Substitutions in an antibody Fv modelled against a DUF1488 protein

The binder covered a surface of strands and loops, including the C-terminus, on a DUF1488 domain-containing protein from Betaproteobacteria. This surface combined aromatic and aliphatic side chains with several glutamates. All structures were predicted, and each binding outcome was computed from them rather than measured.

Target sequence: MQEPSGRVLQSGTHIARIAAMPEPDGTFEAQVFVRLSREPEIAETYIPVGMYPNEVDALQAAEERARRALDNHEF

Starting Fv: VH: EVQLVQSGAEVKKPGSSVKVSCKASGGIFRGYGISWVRQAPGQGLEWMGAIYLFIGTINYAQKFQGRVTITADESTSTAYMELSSLRSEDTAVYYCARALLSNYAIDYWGQGTLVTVSS VL: NFMLTQPHSVSESPGKTVTISCTRSSGSIKGRMLQWYQQRPGSAPTTVIYEASKRPSGVPDRFSGSIDSSSNSASLTISGLKTEDEADYYCQSLDVLNFLFIFGGGTKLTVL

A model of the two together, with the target as the first chain:
């Protein structure tokens, strides 16, 4: 399966991908999507993170949120 | 087959509380959100809040913050919504609804529970 | 948070095409997070469009959805209009900043 653009993190049975989506006002939506590594047909879980002034900040926030989700097994 | 079956209609006095149950069948219960939406007679849909067990969060609409409590029991696949300090304007049909966690679209609605608040 | 604004009512004759708009008040409308629900009188709502343009299984292809970024709005289009399409239609999105569902005010479709 082709991974979407952006970084991918994995913890055991879970895979997180992060992204920053640009908005017309110049801000970026930080995005975290989590799925089970052995159940690819189950839809990804979108975890809202927030809006950020630039791509770097959005990706950093998404990575931190994804890492906390994977590390804490909040699934 | 996915079903969301809600508890029966209730008549309540102002100032009291109501607790509506929503039993889900089909699918893995914690893999979905359970949203609560009400509809007063002749009015539109009004979102109250949702529980997301997979994420570990509960969110409430500002209007209901402090009066609504949403809980779930995974062992019975049942979600609950309790609304306190009832007023006549709380008379409505209360729906539970199952939300996909990928896009927060509702894919199944309960049959609705009429709650009538009368003096 | 933002609001989703819909016309209060629309009407059209059987066999014709109707379009219902849903305009987001602030922030960009997000197709990935944009749904349409149909509610027939006396019934619970059902989903007719998700992610702006996708149809759940069982929804006829005469139901379609689109996004217009320039007007910051979504549209539900029903072609080949049938009397059973007479219903209230609601758009819905997610406020990602506050993690809240936002429903439009609803549109009553009358099929004359």
């Amino acid at each position: 399966m082709q991974e979407p653009s952006g970084r991918v993190l994995q913890s055991g049975t879970h895979i997180a991908r992060i992204a920053a989506m640009p908005e017309p006002d110049g801000t970026f939506e930080a995005q975290v999507f989590v799925r089970l590594s052995r159940e690819p047909e189950i839809a990804e879980t979108y975890i809202p993170v927030g809006m950020y002034p630039n791509e770097v900040d959005a990706l950093q926030a998404a990575e931190e949120r994804a890492r906390r989700a994977l590390d804490n097994h909040e699934f | 087959e996915v079903q969301l079956v809600q508890s029966g209609a209730e008549v309540k006095k102002p100032g009291s509380s109501v607790k509506v149950s929503c039993k889900a069948s089909g699918g893995i219960f914690r893999g979905y959100g359970i949203s609560w939406v009400r509809q007063a007679p002749g009015q539109g849909l009004e979102w109250m809040g949702a529980i997301y067990l997979f994420i570990g969060t509960i969110n409430y609409a500002q209007k209901f913050q402090g009066r609504v409590t949403i809980t779930a029991d995974e062992s019975t696949s049942t979600a609950y919504m309790e609304l306190s300090s009832l007023r006549s304007e709380d008379t409505a049909v209360y729906y539970c609804a199952r939300a996909l966690l990928s896009n927060y679209a509702i894919d199944y609605w309960g049959q609705g529970t009429l709650v009538t608040v009368s003096s | 948070n933002f609001m989703l604004t819909q016309p209060h009512s629309v009407s059209e004759s059987p066999g014709k095409t109707v379009t219902i708009s849903c305009t987001r008040s602030s922030g960009s409308i997000k197709g990935r997070m944009l749904q349409w629900y149909q509610q027939r009188p006396g019934s619970a709502p059902t989903t007719v469009i998700y992610e702006a343009s996708k149809r759940p299984s069982g929804v006829p292809d005469r139901f379609s959805g689109s996004i217009d970024s320039s007007s910051n709005s979504a549209s539900l289009t029903i072609s080949g209009l049938k009397t059973e399409d007479e219903a209230d239609y609601y758009c819905q999105s997610l406020d990602v900043l506050n993690f809240l569902f936002i429903f439009g005010g609803g549109t009553k479709l009358t099929v004359l």

Binder residues are marked HC (heavy chain) or LC (light chain) and numbered sequentially along each chain; unmarked residues belong to the target. In the starting model, CDR-H3 hydrogen-bonded to the backbone of target Glu44 and Tyr46, CDR-H2 lay against Thr45 and Phe75, CDR-L1 formed salt bridges with Glu23 and Glu29, and CDR-L3 reached Pro48. Each mutant was made from, and compared with, the best design so far, termed the baseline.

1. The HC Phe54Ile/LC Met33Phe mutant roughly matched the baseline in predicted binding. HC Ile54 kept the contact with target Thr45 and reached Leu36, but gave up the packing and backbone hydrogen bond with Phe75. LC Phe33 lay against Tyr46, as the methionine had. Gains and losses may have cancelled, and neither substitution was kept.

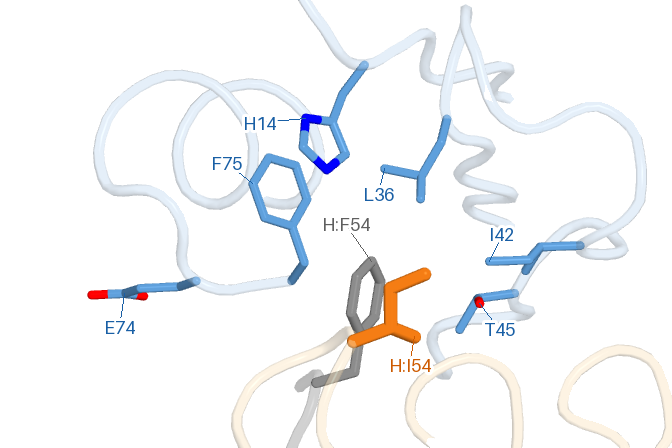
HC Phe54Ile is shown with the old side chain in gray, the new one in orange, and target residues, including Leu36, Thr45 and Phe75, in blue. The close-ups each come from a single predicted structure, whose polar contacts are dashed; the discussion ignores those that don't recur across predictions.

2. For HC Ser102Asp, the computed binding verdict was unfavorable. The CDR-H3 serine had shared a backbone hydrogen bond with target Glu44, whereas the mutant could not be placed reliably. A carboxylate beside that glutamate may have been repelled. Serine was retained.

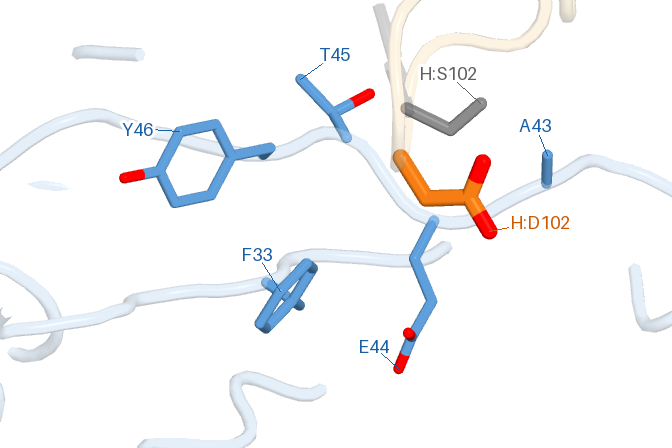
HC Ser102Asp is shown beside target Ala43, Glu44, Thr45 and Tyr46.

3. HC Leu101Phe was predicted to impair binding. The CDR-H3 leucine had rested on target Thr45 while its backbone bonded to that of Tyr46. The mutant gave no dependable complex and was set aside. A rigid ring may have been too bulky where the two backbones met.

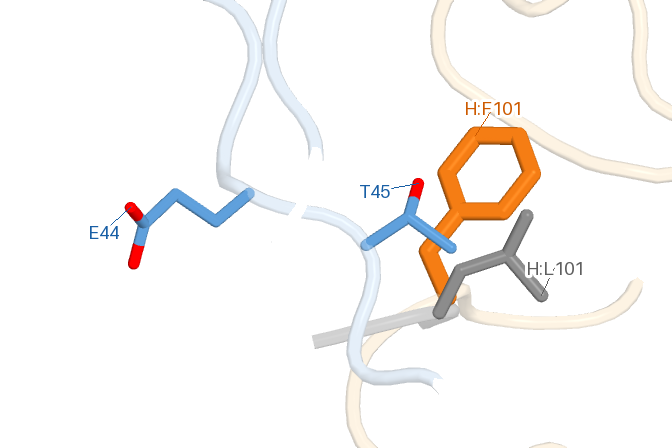
HC Leu101Phe is shown with target Glu44 and Thr45.

4. Modelling suggested that HC Tyr104Met/LC Arg32Gln loosened binding. The tyrosine had packed against target Tyr46 and hydrogen-bonded to its backbone, while the arginine had paired with Glu29 and touched Phe33. The mutant lacked the ring, the hydroxyl and the positive charge, and its placement was uncertain. The loss could not be assigned to either substitution, and both were dropped.

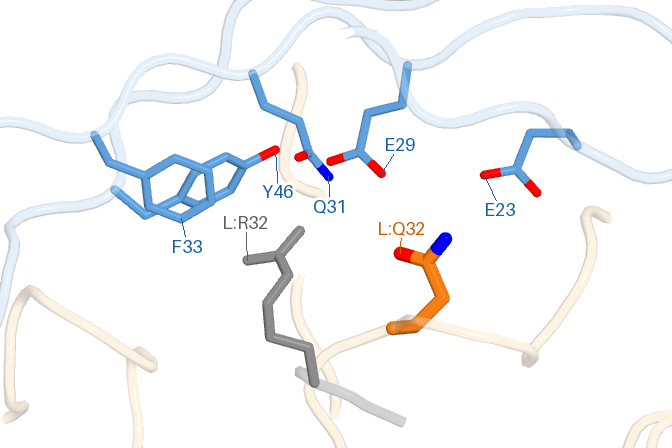
LC Arg32Gln is laid onto the earlier design's pose, near target Glu29, Phe33 and Tyr46.

5. The predicted effect of HC Ser102Val/LC Leu97Arg was improved target engagement. HC Val102 only grazed target Glu44 and Tyr46, in place of the serine's backbone bond to Glu44. In CDR-L3, where the leucine had made no consistent contact, LC Arg97 brushed Gly50 and Met51. These faint contacts did not explain the gain, and neither substitution was tested alone. The double mutant became the baseline.

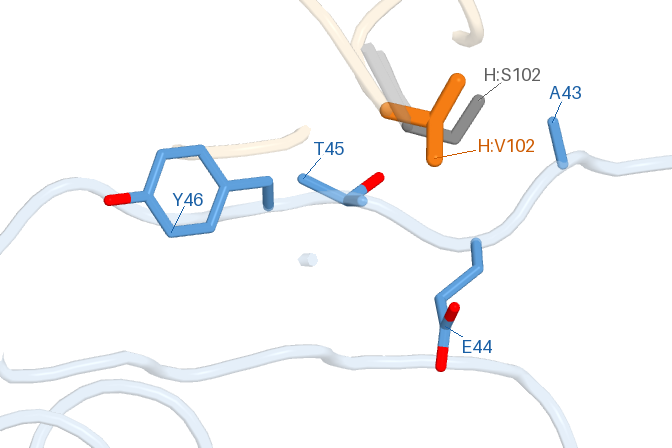
HC Ser102Val is shown alongside target Ala43 through Tyr46.

6. The LC Arg32Met mutant fell far below the baseline in predicted binding. The CDR-L1 arginine had formed a salt bridge with target Glu29, and no reliable pose emerged with methionine. A long but nonpolar side chain probably suited this acidic patch poorly. Arginine was retained.

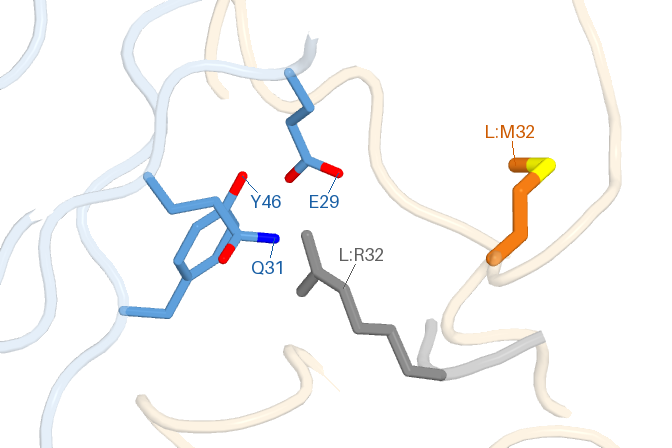
LC Arg32Met is superimposed on the earlier design's pose, with target Glu29, Gln31 and Tyr46.

7. For HC Phe54Ser, the computed verdict was favorable. In the baseline, the CDR-H2 phenylalanine had lain against target Thr45 and Phe75; serine instead made a backbone hydrogen bond with Phe75. Elsewhere, HC Val102 gained contact with Ala43, and LC Arg32 lost its salt bridge to Glu29. The smaller residue may have let the loop settle against the target's C-terminus. It was carried forward.

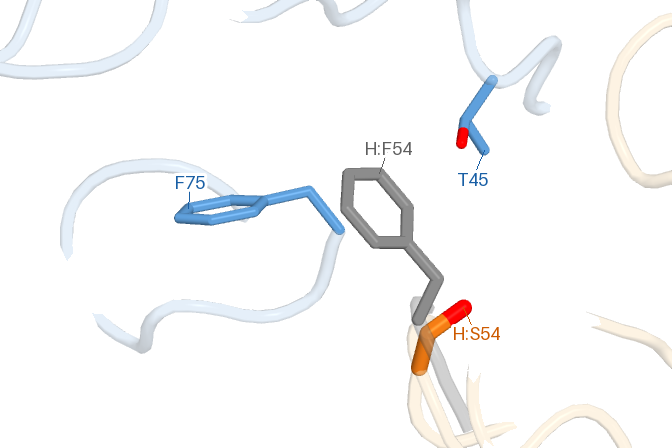
HC Phe54Ser is shown with target Thr45 and Phe75.

8. The modelled complex suggested that HC Ser54Ile greatly loosened binding. The backbone bond to target Phe75 gave way to glancing contacts with Thr45 and His73. HC Ile55 lost its hydrogen bond to Arg65 and HC Val102 left Ala43, although the LC Arg32 salt bridge returned. Isoleucine had seemed tolerable in mutant 1, but there it replaced phenylalanine, so both may have been too large for this site. Serine stayed.

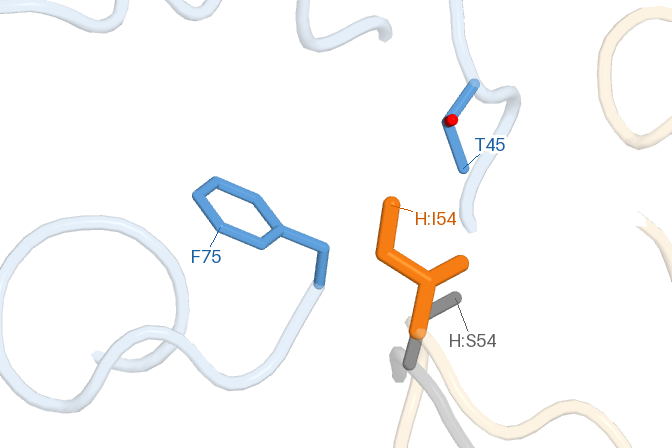
HC Ser54Ile is shown next to target Thr45 and Phe75.

9. With LC Arg32Tyr, predicted target engagement was reduced. The arginine by then only skimmed target Phe33, whereas tyrosine hydrogen-bonded to Glu29 and Gln31. HC Ser54 gained packing against Phe75, but LC Val96 lost contact with Pro48. The new bonds perhaps failed to offset that loss or the removal of positive charge near the glutamates. The baseline was unchanged.

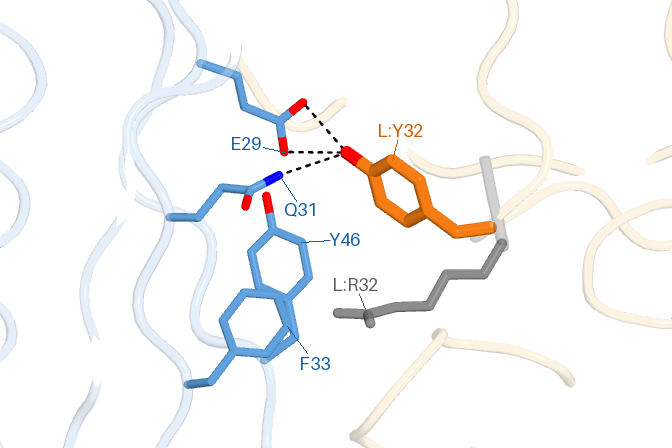
LC Arg32Tyr is shown among target Glu29, Gln31, Phe33 and Tyr46.

10. The HC Ile55Trp mutant underperformed the baseline by a wide margin in computed binding. The isoleucine had contacted target Ile47 and made a backbone hydrogen bond to Arg65. Tryptophan kept Ile47 and added Glu74 and Phe75, but the Arg65 bond disappeared, as did that between HC Ser54 and Phe75. The large indole probably displaced the CDR-H2 backbone, and it was not kept.

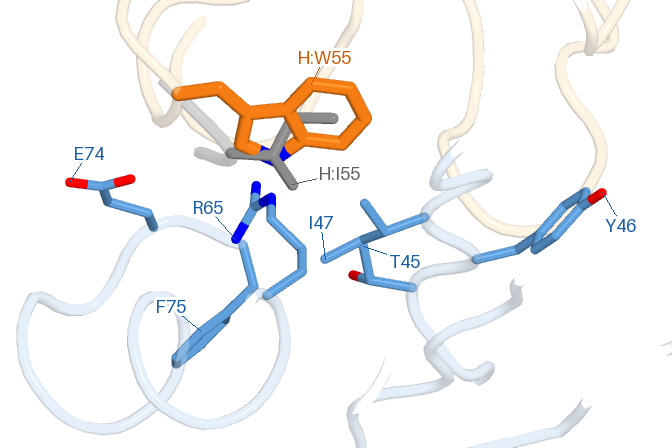
HC Ile55Trp is shown with target Ile47, Arg65, Glu74 and Phe75.

11. For LC Val96Leu, the binding prediction was strongly unfavorable. The CDR-L3 valine had fitted against target Glu29 and Pro48, and the mutant yielded no trustworthy pose. The site may have had little room for a longer, differently branched side chain. Valine remained.

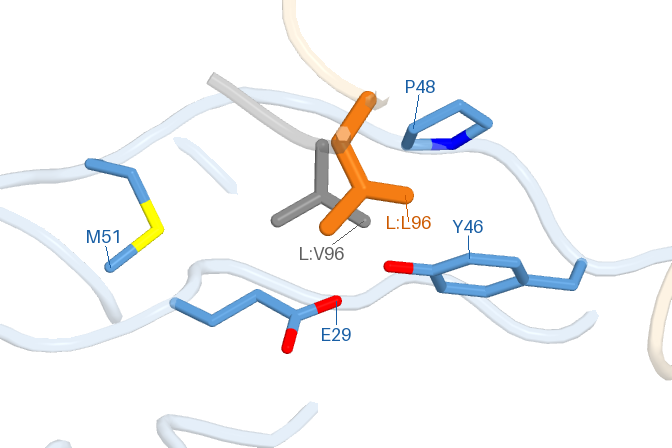
LC Val96Leu is shown near target Glu29, Tyr46, Pro48 and Met51.

12. LC Met33Trp was predicted to weaken binding. Both side chains lay against target Tyr46, but with tryptophan, LC Val96 no longer reached Pro48. Because phenylalanine had appeared acceptable in mutant 1, the indole's size was a likelier cause than its aromaticity. Methionine was retained.

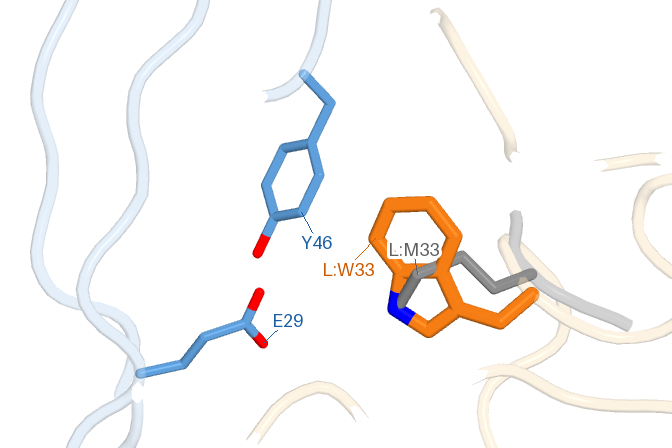
LC Met33Trp is shown beside target Glu29 and Tyr46.

13. The model indicated that HC Gly31Arg tightened binding. The CDR-H1 glycine had made no lasting contact, while arginine lightly touched target Leu36, Glu39, Ile42 and Phe75. HC Arg30 gained a hydrogen bond to the Phe75 backbone, and HC Ser54 and HC Ile55 gained packing against Phe75 and Glu74, respectively. The added positive charge may have drawn these loops toward an acidic region. This mutant became the baseline.

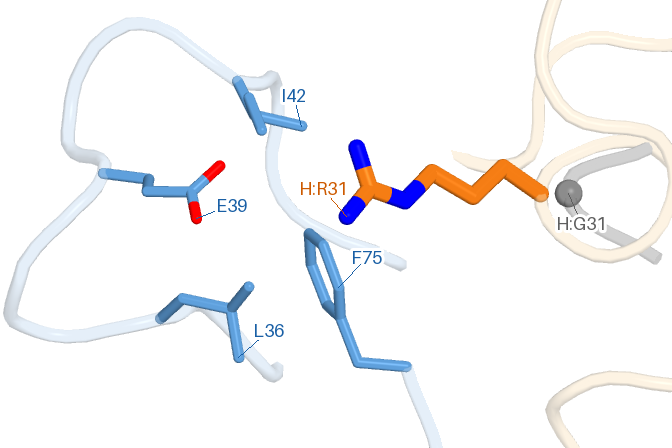
HC Gly31Arg is shown with target Leu36, Glu39, Ile42 and Phe75.

14. The computed effect of HC Arg30Tyr/LC Ser28Arg was sharply reduced engagement. HC Tyr30 lacked the arginine's bond to target Phe75 and only grazed that residue and His73. LC Arg28 made marginal contact with Pro24, where serine had fitted closely. The newly gained CDR-H2 packing was lost, along with the salt bridge from LC Lys30 to Glu23. The two substitutions' effects could not be separated, and neither was kept.

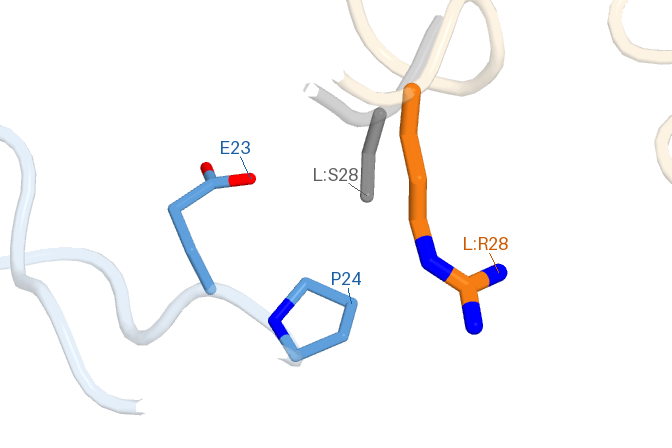
LC Ser28Arg is shown near target Glu23 and Pro24.

15. The HC Leu101Ile mutant ranked far below the baseline in predicted binding. Leucine had packed against target Thr45 and bonded to the Tyr46 backbone, but its isomer gave no reliable complex. Branching nearer the main chain may have disturbed that backbone pairing. Leucine was retained.

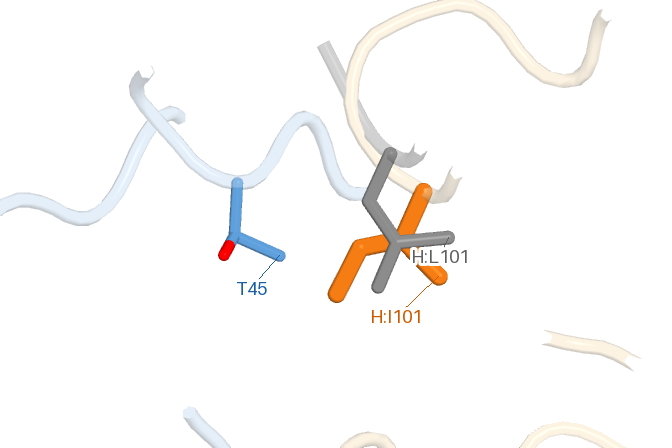
HC Leu101Ile is shown with target Thr45.

The best design overall was mutant 13, which carried HC Gly31Arg/Phe54Ser/Ser102Val and LC Leu97Arg. Its predicted binding was far better than that of the starting Fv, and its interface was modelled with confidence.

Final Fv: VH: EVQLVQSGAEVKKPGSSVKVSCKASGGIFRRYGISWVRQAPGQGLEWMGAIYLSIGTINYAQKFQGRVTITADESTSTAYMELSSLRSEDTAVYYCARALLVNYAIDYWGQGTLVTVSS VL: NFMLTQPHSVSESPGKTVTISCTRSSGSIKGRMLQWYQQRPGSAPTTVIYEASKRPSGVPDRFSGSIDSSSNSASLTISGLKTEDEADYYCQSLDVRNFLFIFGGGTKLTVL

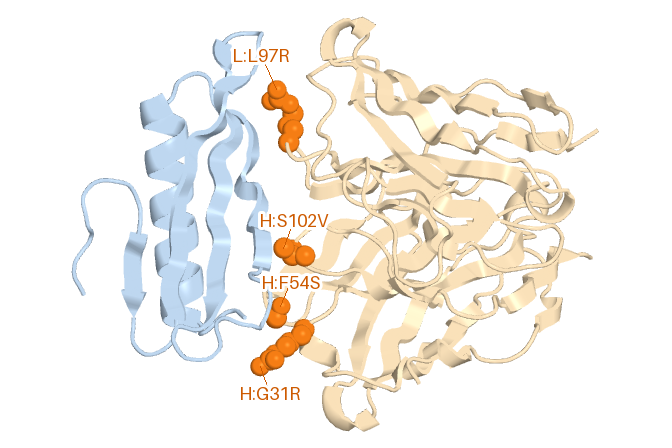
The final complex is shown with the target in pale blue, the binder in pale orange, and side chains that differ from the start as orange spheres.

The predictions favored a binder centered on target Thr45, Tyr46 and Pro48. HC Leu101 and HC Tyr104 supplied both packing and hydrogen bonds to the Tyr46 backbone, supported by hydrophobic LC Met33, LC Val96 and LC Phe99. Toward the target's C-terminus, the models preferred a small residue at HC 54, isoleucine at HC 55 and arginine at HC 31, with HC Arg30 bonding to Phe75. Near Glu23 and Glu29, they favored a basic CDR-L1, with LC Lys30 forming a salt bridge and LC Arg32 preferred even when it formed none. HC Val102 and LC Arg97 were supported only as a pair. The predictions argued against an acid at HC 102, an uncharged residue at LC 32, tryptophan at HC 55 or LC 33, and even conservative reshaping at HC 101 or LC 96.